Client: The target is a DUF4097 domain-containing protein from Acidobacteriota.

Target sequence: MNLVNGNLGLEGVNGEVRVSCVNGRLSARKLGGRAELSTVNGKLEASLDRLASPVEVSSVNASVLLTLPSDAKADLEASTVSGSISNDFGIRVSKHRWVGNDLNGELGGGGPSVRVSNVNGRIEIRHANDNRPLSPAKSLNRDKDDDDDTI

Starting minibinder sequence: SDSDSDDEDEMAEELKEAMEKAIKNDVQRMMNQPGFNLNDPEDLKALKETIQAIKDLFEEIMEKMGLPPEKFEEFEKEFERTVAEAFGLSS

Consultant: Every structure and outcome here is a computed prediction rather than a measurement.

Client: What do the binder replacements Phe36→Tyr, Leu57→Val and Ile61→Leu do in the first round?

Consultant: Predicted affinity holds about level, so the starting sequence remains the working design. In the binder's loop, Tyr36 rests on target Trp98 as phenylalanine does. On helix 2, Val57 turns a glancing contact with target Val119 into packing, while position 61 stays peripheral. Packing against target Val81 and Val22 is lost elsewhere, perhaps offsetting that gain.

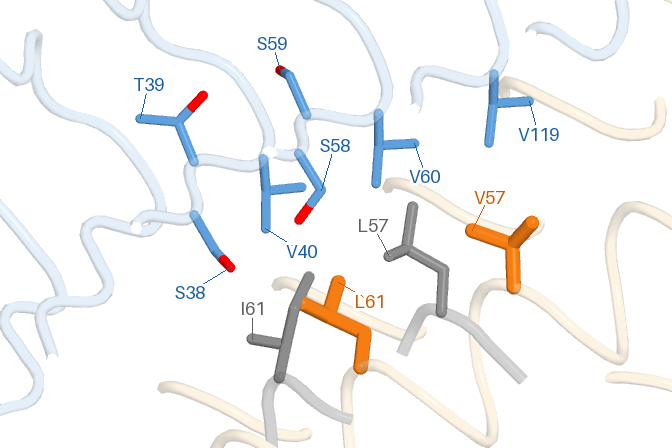
Ile61→Leu and Leu57→Val, with old side chains gray and new ones orange, near target Ser38, Val60 and Val119 in blue. Throughout, dashed lines are the polar contacts of just the one model drawn; the text follows the consensus of the predictions, so the two can differ.

Client: What about Asp26→Lys, Arg29→Lys and Lys64→Met?

Consultant: Predicted affinity decreases sharply. In the working design, Asp26 and Arg29 on helix 1 hydrogen-bond to target Ser82, and Lys64 on helix 2 forms a salt bridge with target Glu56. The variant cannot be placed reliably, so disruption around Ser82 is only a possible cause.

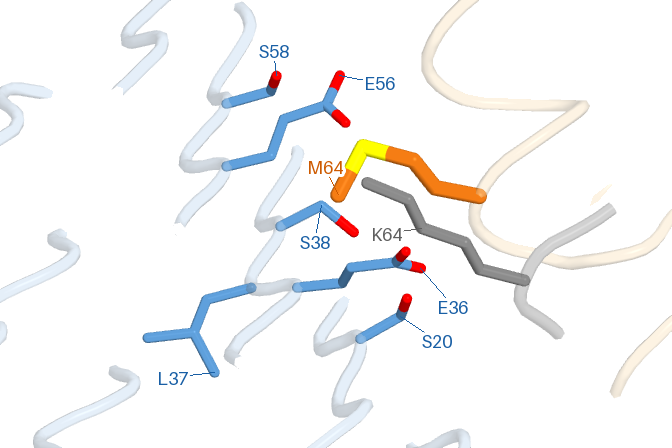
Lys64→Met beside target Glu36, Ser38 and Glu56.

Client: And Asp26→Leu with Met65→Ser?

Consultant: That variant is less likely to bind, by the model, and its position is uncertain. Leucine's side chain cannot make aspartate's hydrogen bond to target Ser82. Serine is probably too short to cover target Asn2, Ser20 and Val22 as Met65 does from helix 2.

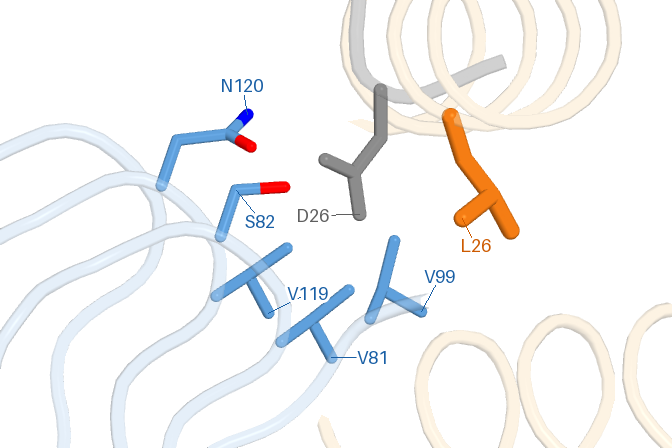
Asp26→Leu near target Val81 and Ser82.

Client: How do Ala22→Gln and Lys64→Gly fare?

Consultant: They are expected to reduce affinity greatly, and no dependable complex emerges. Binder Ala22, on helix 1, grazes target Val60, Asn61 and Asn120, where glutamine may not fit. Glycine removes the side chain at 64 and could also loosen helix 2.

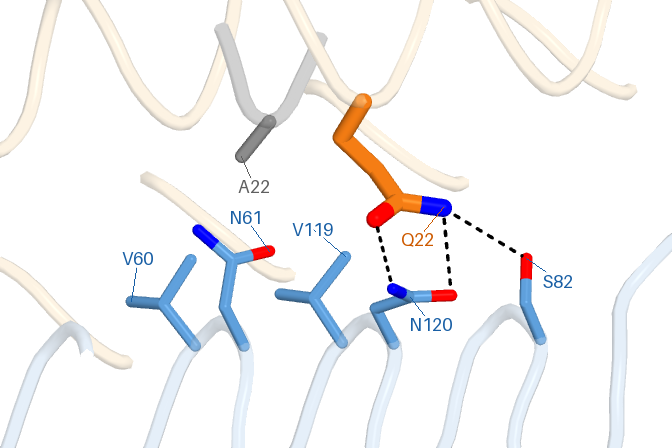
Ala22→Gln near target Val60, Asn61 and Asn120.

Client: What comes of Ala46→Leu, Phe58→Leu and Lys64→His?

Consultant: Predicted affinity is essentially unchanged. These helix 2 replacements seem to trade contacts. Leu46 packs against target Trp98, which alanine hardly reaches, while Leu58 gives up phenylalanine's contact with target Val60. His64 exchanges the salt bridge for hydrogen bonds, to target Glu56 and, through a backbone contact, target Arg18.

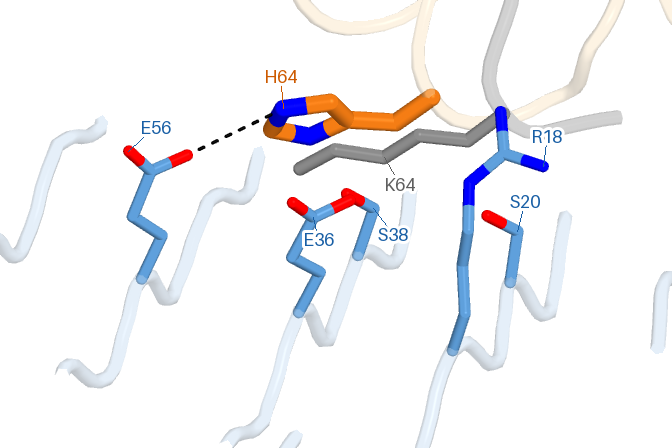
Lys64→His beside target Arg18 and Glu56.

Client: What about Ala22→Ile, Asp26→Lys and Met65→Ala?

Consultant: Predicted affinity decreases, with no trustworthy placement to explain it. Isoleucine adds bulk near target Asn120, lysine reverses the charge beside target Ser82, and alanine removes most of the side chain covering target Asn2 and Ser20. Any could contribute.

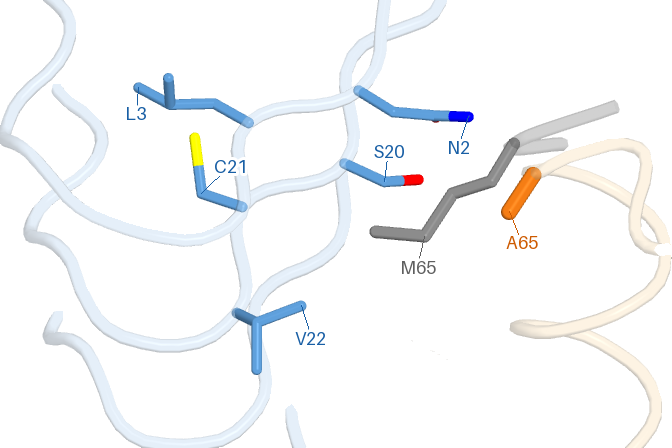
Met65→Ala near target Asn2, Ser20 and Val22.

Client: And the round with Asn25→Leu and Asp26→Ser?

Consultant: This helix 1 pair is expected to reduce affinity. Binder Asn25 only brushes target Asn120, whereas Asp26 engages target Val81 and Ser82. Serine can hydrogen-bond but may lack the reach, although the new contacts are too uncertain to tell.

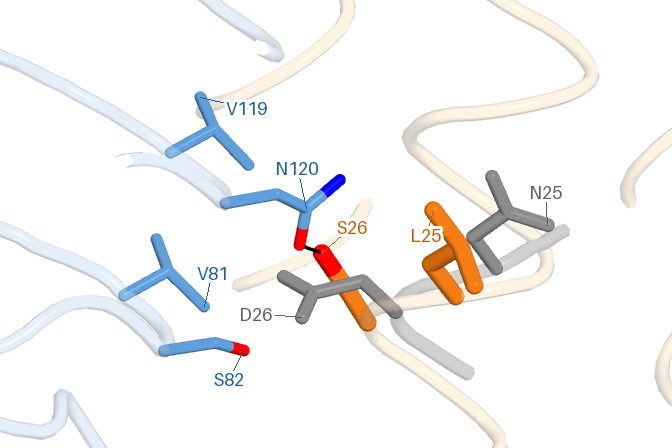
Asp26→Ser and Asn25→Leu near target Val81, Ser82 and Asn120.

Client: What do Met30→Phe and Glu60→Ala do?

Consultant: The variant is about as likely to bind, by the model. Phe30 on helix 1 takes over methionine's packing against target Trp98. On helix 2, Ala60 sheds both a salt bridge to target Arg115 and a like-charge encounter with target Glu56, which may cancel out.

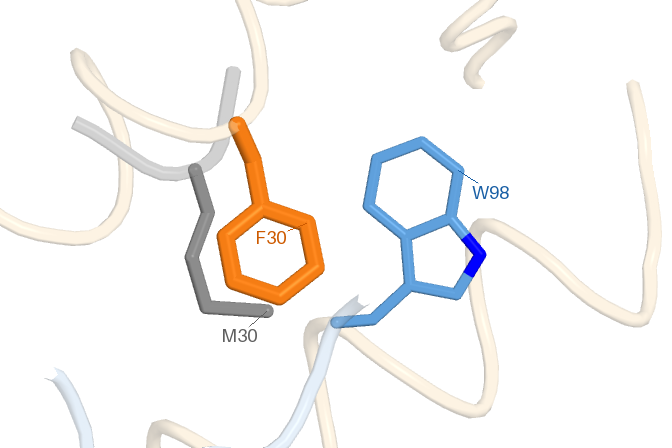
Met30→Phe beside target Trp98.

Client: How about Ala22→His and Asp43→Trp?

Consultant: Binding becomes far less likely, by the model, and the arrangement is unresolved. Asp43 on helix 2 ordinarily touches and hydrogen-bonds to target Trp98. Tryptophan lacks its acceptor oxygens, and histidine might crowd target Asn61 and Asn120.

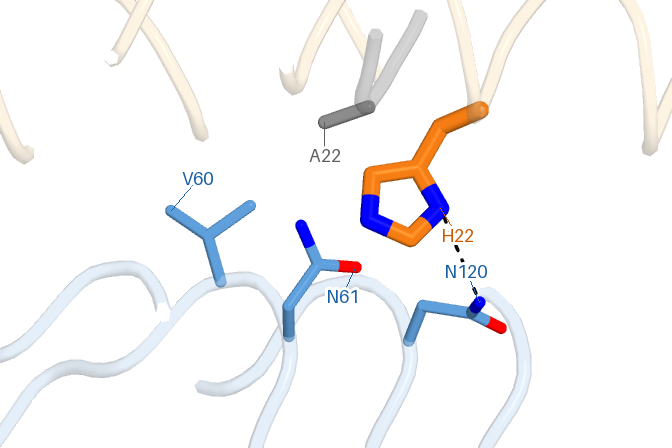
Ala22→His near target Val60, Asn61 and Asn120.

Client: And Asp26→Phe, Ile54→Trp and Lys64→Gln?

Consultant: Predicted affinity decreases steeply. The original residues contact target Ser82, Val119 and Glu56, respectively. Large rings at 26 and at 54, on helix 2, may disturb that fit, but there is no reliable complex to confirm it.

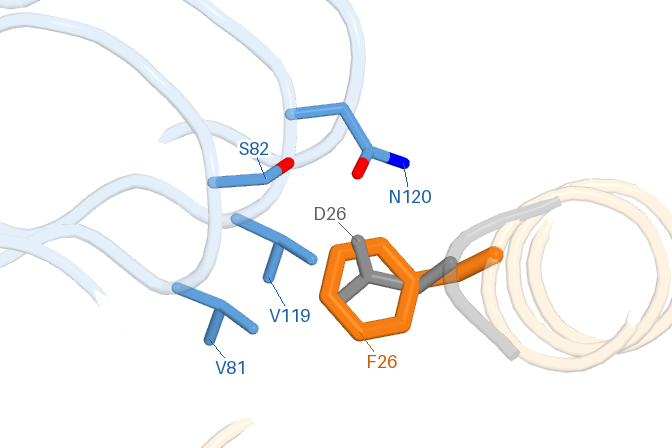
Asp26→Phe near target Val81 and Ser82, with the variant laid onto the working design's pose.

Client: What happens with Leu57→Thr and Glu63→Arg?

Consultant: They are expected to enhance affinity, and both enter the working design. On helix 2, Thr57 packs against target Val119, which leucine only skims. A small, partly polar side chain may suit this patch of valines and serines. Glu63 has no steady contact, but Arg63 forms a salt bridge with target Glu56 and a backbone hydrogen bond with target Arg18, despite lying near the target's positive Arg115. Neither replacement can take sole credit.

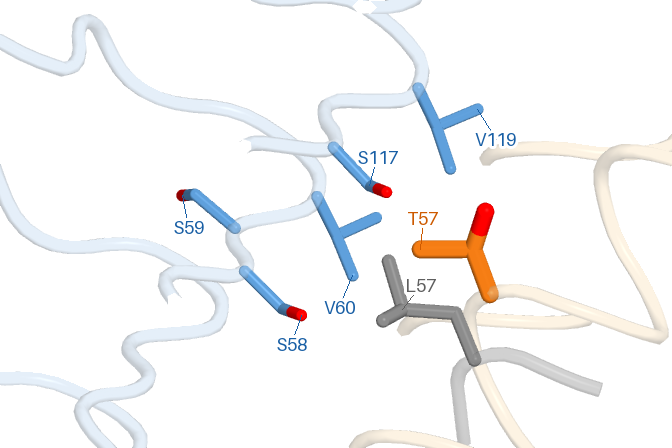
Leu57→Thr near target Ser58, Ser117 and Val119.

Client: What about Asp26→Trp and Asp43→Gln?

Consultant: Predicted affinity stays about the same, so neither is kept. The binder sits differently, however. Position 26 leaves target Ser82 to lie against target Ser38, Val40 and Val60, while position 43 leaves target Trp98 and just reaches target Leu3. The aspartates may therefore help specify the original arrangement.

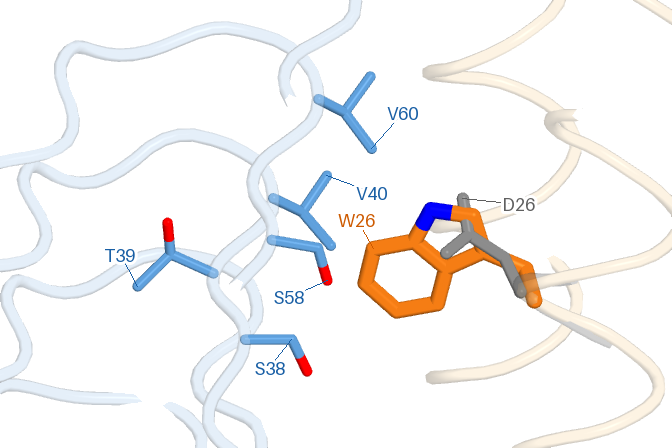
Asp26→Trp near target Ser38, Val40 and Val60, with the old binder laid onto the new pose.

Client: How does the round with Glu10→Asp, Phe36→Tyr and Phe58→Met go?

Consultant: The variant is less likely to bind, by the model. The shorter Asp10 on helix 1 nearly loses target Val4. Tyr36 and Met58 retain their target partners, Trp98 and Val60, but binder Asp43 loses its hold on Trp98. These losses may outweigh a new hydrogen bond from binder Thr50 to that tryptophan's backbone.

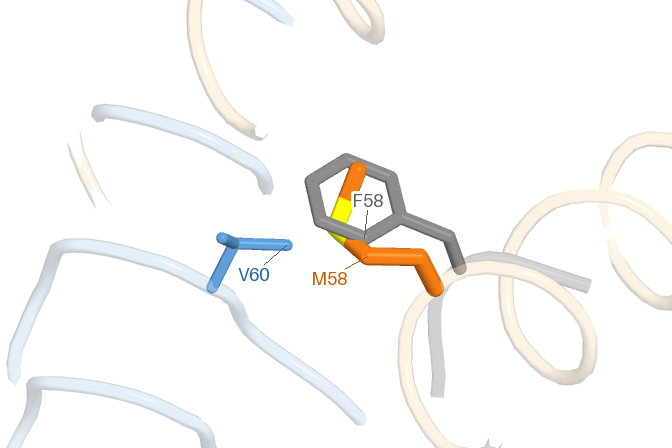
Phe58→Met beside target Val60.

Client: And Ala53→Lys with Lys64→Ile?

Consultant: Predicted affinity increases, and both are carried forward. Ala53 on helix 2 scarcely reaches target Val81. Lysine lays its long chain against target Val81 and Val99, hydrogen-bonds to target Ser79 and the backbones of Thr80 and Val99, and pairs with target Asp102. Ile64 gives up lysine's polar bonds and packs against the target strand at Glu36, Leu37 and Ser38, suggesting that a charge at 64 is dispensable.

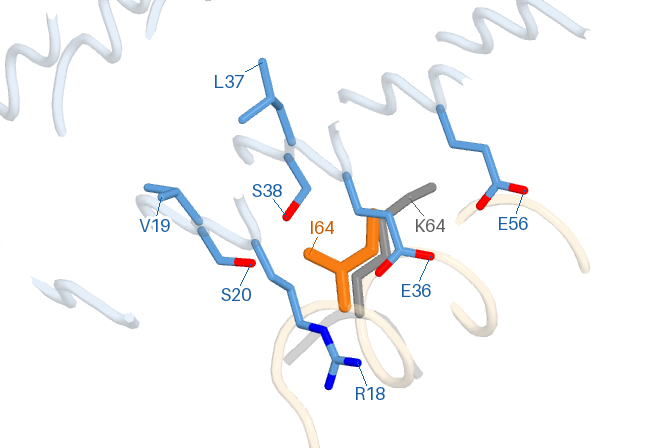
Lys64→Ile beside target Glu36, Leu37 and Ser38.

Client: What do Met11→Ala and Glu60→Ala do?

Consultant: They are expected to leave affinity much as it is, and the working design stands. On helix 1, Ala11 loses methionine's packing against target Asn2. Ala60 removes the like charge near target Glu56. Either both effects are small or they balance.

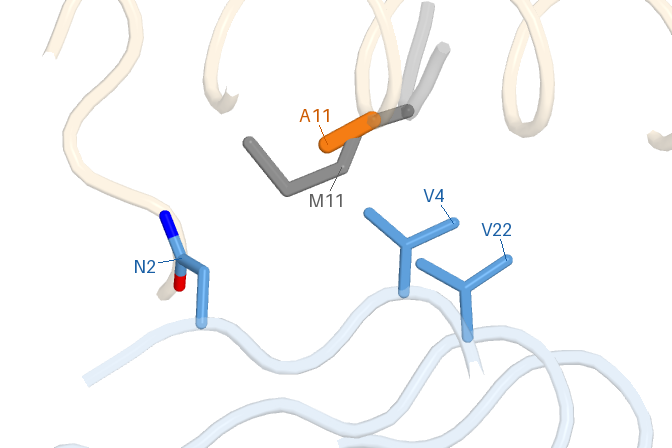
Met11→Ala near target Asn2, Val4 and Val22.

Client: How about Phe36→Arg and Ile61→Ser?

Consultant: This pair is expected to reduce affinity severely. Arg36 still lies against target Trp98, but binder Asp43 loses its hydrogen bond there. Ser61 hydrogen-bonds to target Ser38 and Ser58 in place of isoleucine's packing against them and Ser59. Such bonds compete with water and may poorly repay lost packing, though the two replacements cannot be separated.

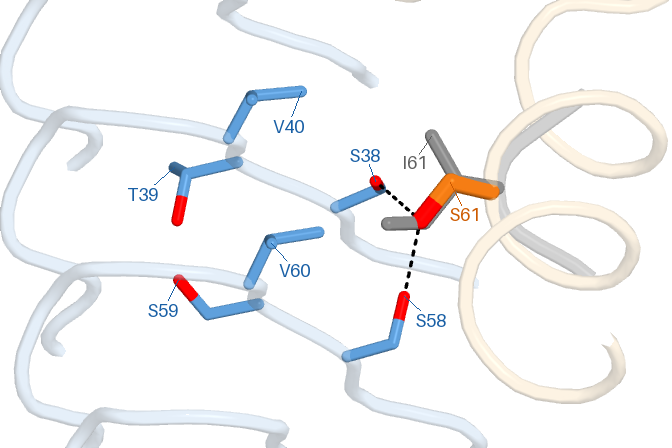
Ile61→Ser near target Ser38, Ser58 and Ser59.

Client: And Glu14→Tyr, Gln33→Met and Ile64→Met?

Consultant: This variant is more likely to bind, by the model, and becomes the working design. On helix 1, Tyr14 gives up glutamate's hydrogen bond to target Asn23 but extends its packing from target Val22 to Val4 and Asn23. In the loop, Met33 offers target Trp98 a less polar partner. Met64 keeps isoleucine's contacts, reaches target Glu56 and adds a backbone hydrogen bond with target Arg18. Broader nonpolar coverage plausibly explains the joint gain.

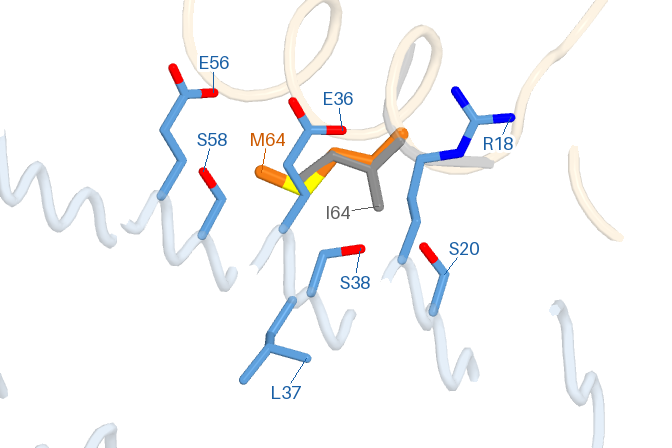
Ile64→Met beside target Arg18, Glu36, Ser38 and Glu56.

Client: What comes of Ala22→Ser, Glu60→Thr and Met65→Gln?

Consultant: Predicted affinity decreases, and the contacts do not clearly say why. Binder Ser22 remains marginal, Thr60 packs against target Glu56 without the charge conflict, and Gln65 preserves methionine's contacts. Elsewhere, binder Tyr14 loses target Val4 but gains a hydrogen bond to target Asn23, and binder Met64 loses target Ser38.

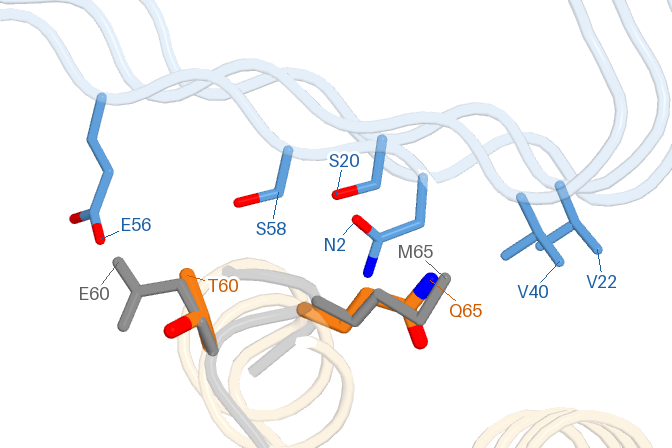
Met65→Gln and Glu60→Thr near target Asn2, Ser20 and Glu56.

Client: Which design comes out best overall?

Consultant: The one carrying Glu14→Tyr, Gln33→Met, Ala53→Lys, Leu57→Thr, Glu63→Arg and Lys64→Met. It is far more likely to bind than the start, by the model, and its interface is confidently predicted.

Final sequence: SDSDSDDEDEMAEYLKEAMEKAIKNDVQRMMNMPGFNLNDPEDLKALKETIQKIKDTFEEIMRMMGLPPEKFEEFEKEFERTVAEAFGLSS

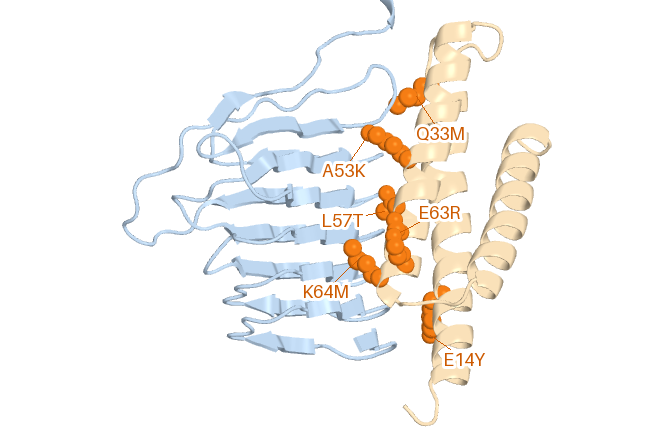
The final complex, with the target pale blue, the binder pale orange and side chains that differ from the start as orange spheres.

Client: So what does this target want from a binder?

Consultant: The predictions favor broad packing over its strands and valine-rich loops, secured by selected polar bonds. Target Trp98 takes nonpolar or aromatic partners at binder positions 30, 33 and 36, plus a hydrogen bond with Asp43. Binder Asp26 and Arg29 hold target Ser82, and a long, positive Lys53 reaches target Asp102.

For packing, they favor an aromatic ring at binder 14 over target Val4 and Val22, a compact threonine at 57 against target Val119, phenylalanine at 58 on target Val60, isoleucine at 61, and methionines at 64 and 65 across the strands. Binder Arg63 has no steady contact in the final complex, so its role is less certain.

They disfavor variants that replace binder Ala22, shrink 61 or 65, or put glycine at 64. Variants lacking Asp26 or Asp43 either lose predicted affinity or sit differently. Because the replacements all come in groups, each single-position preference remains an inference.